Biochemist: The target is a Bacillus protein annotated as a group-specific protein, possibly just one domain of it. The binder is an antibody Fv, numbered sequentially along each chain.

Target: MAVYFVSYKLFKTPNYYNALHETLQSYEAWMYHQDTTLLLYTKESSKEIYNKLKPCIDDEDSLLIFRVRNDKEGWLAPESWEWINSAFDTKL

Starting design: VH: EVQLVESGGGLVQPGGSLRLSCAASGFTFSDYAMHWVRQAPGKGLEWVASIITLFNIIYYADSVKGRFTISADTSKNTAYLQMNSLRAEDTAVYYCARGLYPYNPISAFAYWGQGTLVTVSS VL: DIQMTQSPSSLSASVGDRVTITCRASQSIGIIVAWYQQKPGKAPKLLIYSNSTLQSGVPSRFSGSRSGTDFTLTISSLQPEDFATYYCQQRNVFRPNSITFGQGTKVEIK

Where is the site?

Structural biologist: It spans a strand carrying target W30 and Y32, the neighboring loop at D35, and helical stretches around H21 and from P78 to A87. All structures and effects here are computed, with nothing measured in the lab.

Biochemist: The first step combines heavy-chain Y103L and I106R with light-chain G30P. Y103 lies against target Q34 and D35, I106 against E79, and G30's backbone hydrogen-bonds to E82. What happens?

Structural biologist: It ranks lower than the start, which remains the current lead. Leucine keeps only Q34, and proline, lacking a backbone NH, loses the E82 bond. Arginine reaches target W30, M31 and E79, apparently without compensating.

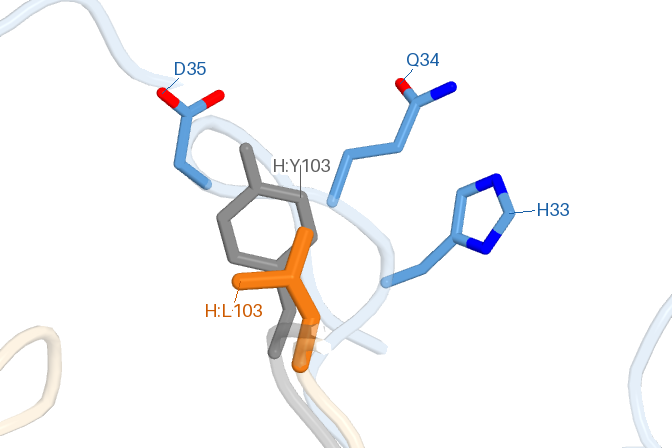
Heavy-chain Y103L near target Q34 and D35, with the old side chain gray, the new one orange and target residues blue. Throughout, dashed lines are the polar contacts of just the one model drawn; the discussion ignores those that don't recur across predictions.

Biochemist: Next come heavy-chain N56Q and N104H, with light-chain Y49M and V93W. N56 grazes target N18, E22 and Q25, N104 hydrogen-bonds to E79, Y49 covers P78, and V93 meets E82 and W83.

Structural biologist: Predicted affinity falls sharply. Histidine bonds to target S80 instead, methionine leaves P78, and tryptophan spreads over A29, W83, S86 and L92. Several E79 contacts disappear, so the added bulk may displace the loops.

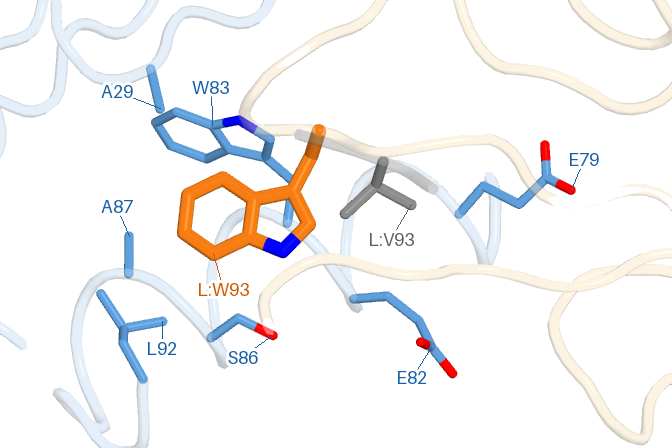
Light-chain V93W amid target A29, W83, S86 and L92.

Biochemist: What about heavy-chain F55G with light-chain F94M and P96S? F55 contacts target H21 and Y32, its backbone bonding to Q25. F94 nestles among A29, W83, S86 and L92, and P96 rests on W30.

Structural biologist: The modelled interface deteriorates badly, leaving no reliable binding pose. Removing three rings probably costs both nonpolar packing and loop rigidity.

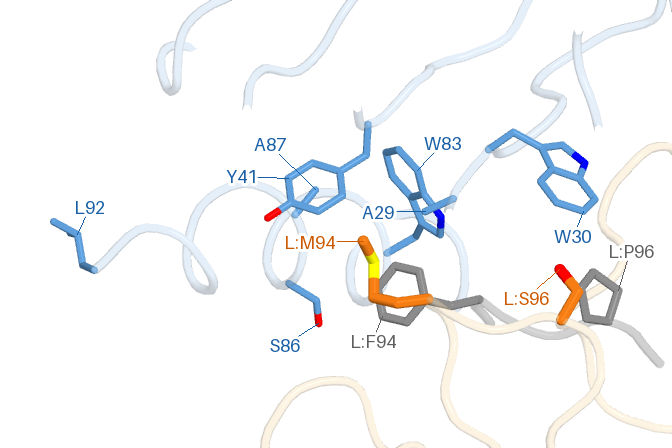
Light-chain F94M and P96S near target A29, W30 and W83.

Biochemist: Suppose those two phenylalanines become leucines, heavy-chain F55L and light-chain F94L, alongside heavy-chain N56D at the edge of the site.

Structural biologist: That is predicted to bind worse. L94 keeps the same neighbors and adds a backbone bond to target W30, but L55 retains only Y32, and D56 drifts toward P14 and N15. Thinner packing at 55 may contribute.

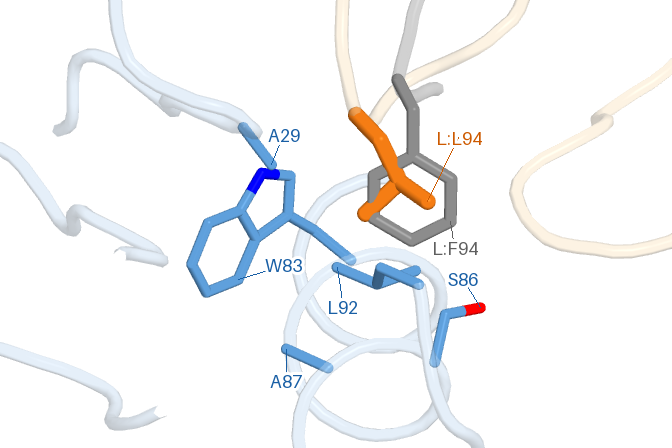
Light-chain F94L beside target A29, W83, S86 and L92.

Biochemist: Now heavy-chain F55L comes with light-chain I32R and P96W. I32 lies across target E79 and E82, and P96 on W30.

Structural biologist: The predicted effect is strongly negative, and the antibody has no dependable placement. Arginine might seem suited to two glutamates, but it and tryptophan could simply be too large here.

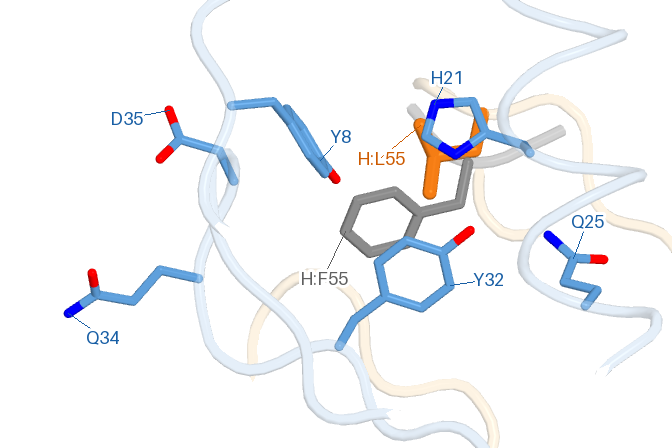
Heavy-chain F55L, overlaid on the earlier design's pose, near target H21, Q25 and Y32.

Biochemist: And heavy-chain F55L and I57S with light-chain G30P? I57 sits against target W30, while F55 and G30 make their backbone bonds.

Structural biologist: This ranks far lower. L55 keeps target Q25 and Y32, serine trades W30 packing for a Q25 hydrogen bond, and proline only brushes S86. A small polar group is probably poor cover for tryptophan's ring.

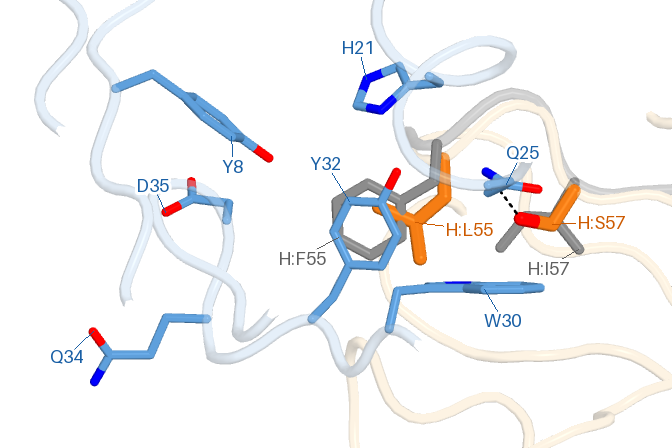
Heavy-chain F55L and I57S near target Q25, W30 and Y32.

Biochemist: Take heavy-chain F55T, N56Q and Y103W, which alter the rings facing target Y32 and Q34, plus the asparagine near Q25.

Structural biologist: Predicted affinity drops steeply, with no trustworthy pose to inspect. Threonine may be too short to fill the space by Y32, though any of the three could be responsible.

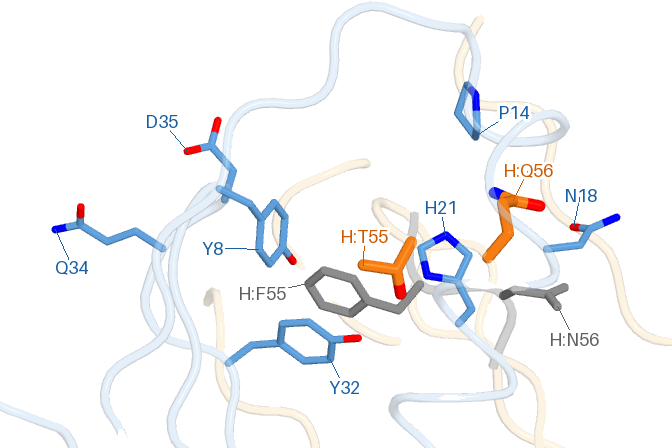
Heavy-chain F55T and N56Q near target N18, H21 and Y32.

Biochemist: How do heavy-chain Y103I and N104D fare with light-chain V93I? The originals touch target Q34 and D35, E79, and E82 and W83, respectively.

Structural biologist: They are predicted to bind much worse. I93 preserves valine's contacts, but I103 loses target D35, and D104 leaves E79 and just skims S80. Repulsion between aspartate and that glutamate is plausible.

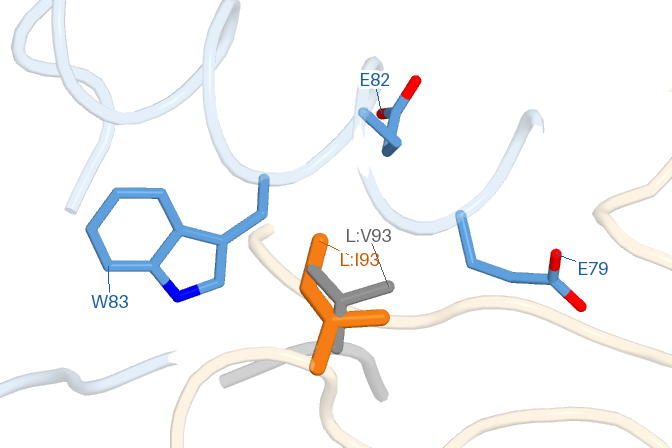
Light-chain V93I beside target E79, E82 and W83.

Biochemist: Light-chain V93I appears again, with light-chain G30Y beside target E82 and heavy-chain Y101N. Y101 leans on target A77 and E79.

Structural biologist: The design ranks much lower, and its docking is uncertain. Losing the broad ring over A77 could matter, but no contacts are available to confirm that.

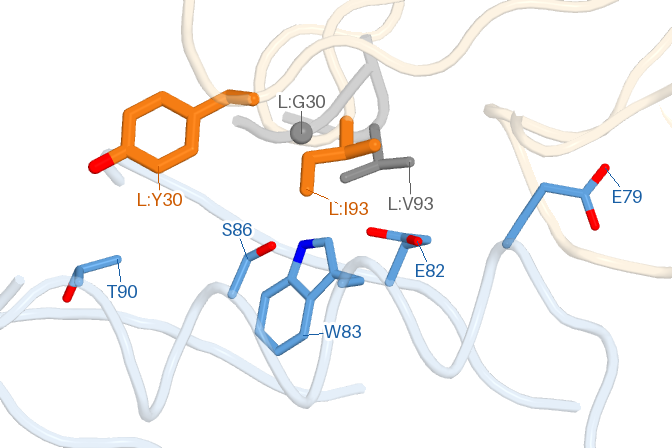
Light-chain V93I and G30Y near target E82, W83 and S86.

Biochemist: Then there are heavy-chain L54M and S107Q with light-chain G30N. L54 only skirts target H21 and D35, S107 grazes E79, and G30 bonds to E82.

Structural biologist: The predicted effect is negative. Methionine gains packing on target D35 and glutamine on E79, while N30 gives up E82. Heavy-chain N104 and light-chain S50 lose their E79 bonds, so glutamine may crowd that area.

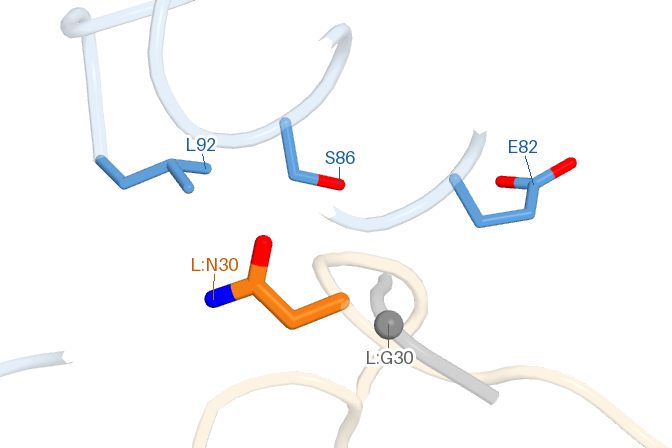
Light-chain G30N near target E82, S86 and L92.

Biochemist: What of heavy-chain F55H and G99A with light-chain G30H and T53Y? F55 contacts target H21, Q25 and Y32, G99 has no lasting contact, G30 bonds to E82, and T53 grazes P78.

Structural biologist: The modelled interface improves, and this becomes the current lead. H55 keeps target Q25 and Y32, and now packs against D35 and hydrogen-bonds to its backbone, suggesting that a compact polar ring fits. Y53 covers P78, a typical aromatic–proline pairing. Either could help. The E82 bond and heavy-chain N104's bond to E79 both go, so neither seems essential.

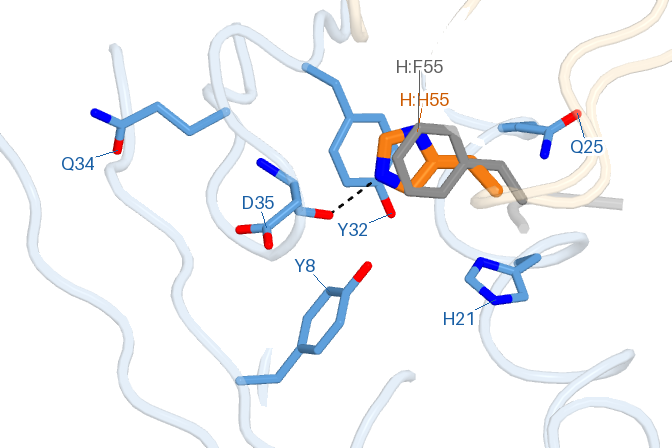
Heavy-chain F55H among target Q25, Y32 and D35.

Biochemist: From there, consider heavy-chain H55R and N56D with light-chain Y53L and P96L. H55 holds target D35, N56 now contacts H21 and Q25, Y53 covers P78, and P96 meets W30.

Structural biologist: Predicted affinity plunges, and no convincing pose emerges. Arginine's charge could complement D35, but its long, flexible chain may not replace the ring's fit. Every variant replacing P96 has also lost a reliable pose, though always with other substitutions.

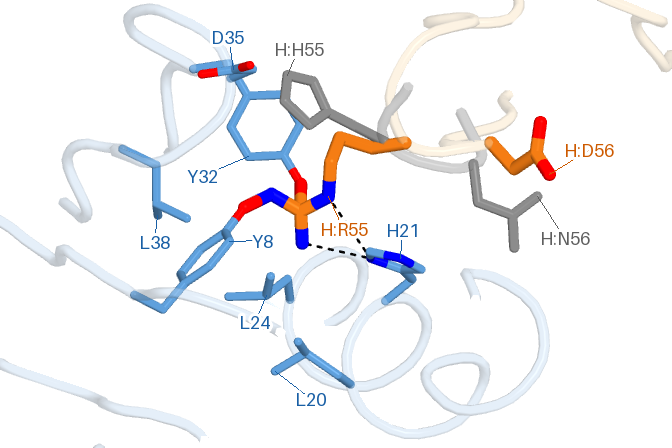
Heavy-chain H55R and N56D near target H21, Y32 and D35.

Biochemist: How about heavy-chain N104L and A108P with light-chain N97D? N104 now touches target M31 and bonds to S80, A108 grazes E79, and N97 makes no regular contact.

Structural biologist: This is predicted to bind better and takes over as the current lead. Leucine gives up the S80 bond but stays on M31, a good nonpolar partner. P108 still grazes E79 and may stiffen the loop, while D97 stays clear of the target. The contacts alone don't explain the gain.

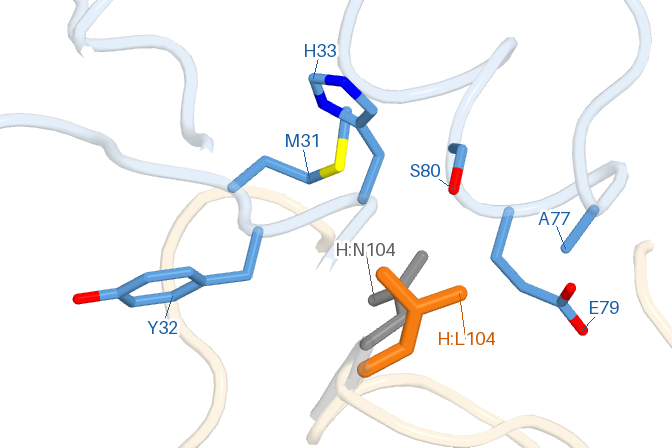
Heavy-chain N104L near target M31, E79 and S80.

Biochemist: Next are heavy-chain Y59M and I106K with light-chain H30T. Y59 brushes target W30, I106 lies on E79, and H30 now hydrogen-bonds to S86.

Structural biologist: The modelled interface deteriorates markedly. M59 and K106 have no persistent target contact, and threonine loses S86. Light-chain R91 gains a salt bridge to E79, yet that apparently cannot offset the losses.

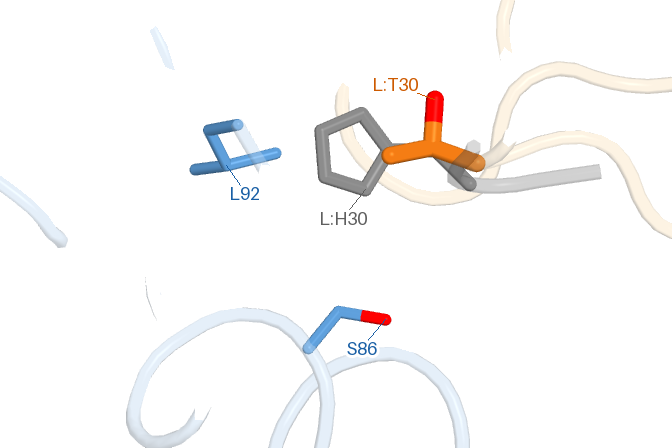
Light-chain H30T near target S86 and L92.

Biochemist: And heavy-chain H55W and Y59A with light-chain V93S? These replace the histidine at target Y32 and D35, the tyrosine near W30, and the valine on E82 and W83.

Structural biologist: It ranks far below the current lead. Tryptophan packs against target H21, Y32 and D35 but lacks the bond to D35's backbone, and neighboring heavy-chain N56 loses its contacts. Alanine and serine make little or no contact, so both crowding and lost packing may count.

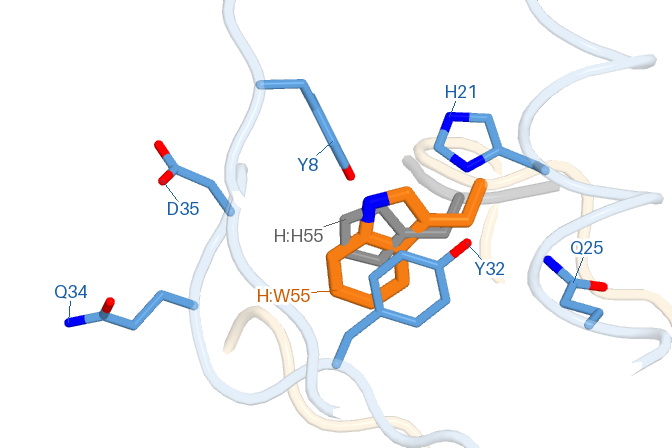
Heavy-chain H55W among target H21, Y32 and D35.

Biochemist: What happens with heavy-chain M34I, I52M and I57F? Only I57 has a steady target contact, with W30.

Structural biologist: Predicted affinity rises, making this the current lead. Phenylalanine stays on target W30, plausibly offering a broader surface. Heavy-chain Y59 gains a bond to Q25, and light-chain H30 packs against S86. I34 and M52 remain out of contact, so any contribution is probably indirect.

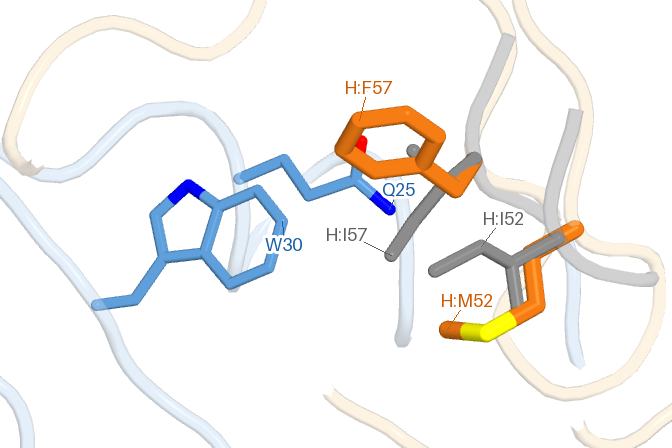
Heavy-chain I57F and I52M near target Q25 and W30.

Biochemist: Which design comes out best overall?

Structural biologist: That one, which ranks far higher than the start and has a confidently predicted interface. It carries heavy-chain M34I, I52M, F55H, I57F, G99A, N104L and A108P, with light-chain G30H, T53Y and N97D.

Final design: VH: EVQLVESGGGLVQPGGSLRLSCAASGFTFSDYAIHWVRQAPGKGLEWVASIMTLHNFIYYADSVKGRFTISADTSKNTAYLQMNSLRAEDTAVYYCARALYPYLPISPFAYWGQGTLVTVSS VL: DIQMTQSPSSLSASVGDRVTITCRASQSIHIIVAWYQQKPGKAPKLLIYSNSYLQSGVPSRFSGSRSGTDFTLTISSLQPEDFATYYCQQRNVFRPDSITFGQGTKVEIK

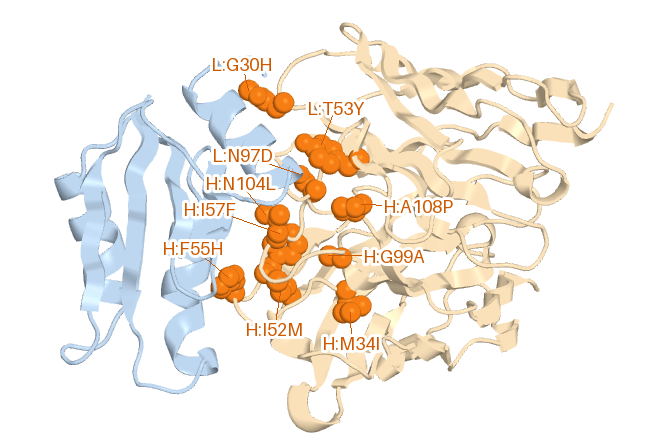
The whole final complex, with the target pale blue, the binder pale orange and side chains differing from the start as orange spheres.

Biochemist: So what does this target want from a binder?

Structural biologist: Substitutions always came in groups, so individual preferences are inferences. On the heavy chain, the predictions favor histidine at 55, packing on target Y32 and bonding to D35's backbone, with asparagine at 56 by H21. They favor aromatic rings at 57 for W30, 59 for Q25, 101 for A77, and 103 for Q34 and D35, specifically phenylalanine at 57 and tyrosine at the others. Aliphatic side chains suit 104 against M31 and 106 against E79.

On the light chain, they favor tyrosines at 49 and 53 over target P78, histidine at 30 for S86, and isoleucine at 32 across E79 and E82. Valine at 93 and phenylalanine at 94 cover W83, with proline retained at 96.

The predictions disfavor shrinking these side chains to small polar ones, putting tryptophan at heavy-chain 55 or light-chain 93, and adding positive charge merely because the surface is acidic. Variants with arginine or lysine introduced near E79 or D35 all rank lower, so close packing with a few well-placed hydrogen bonds appears to suit this site best.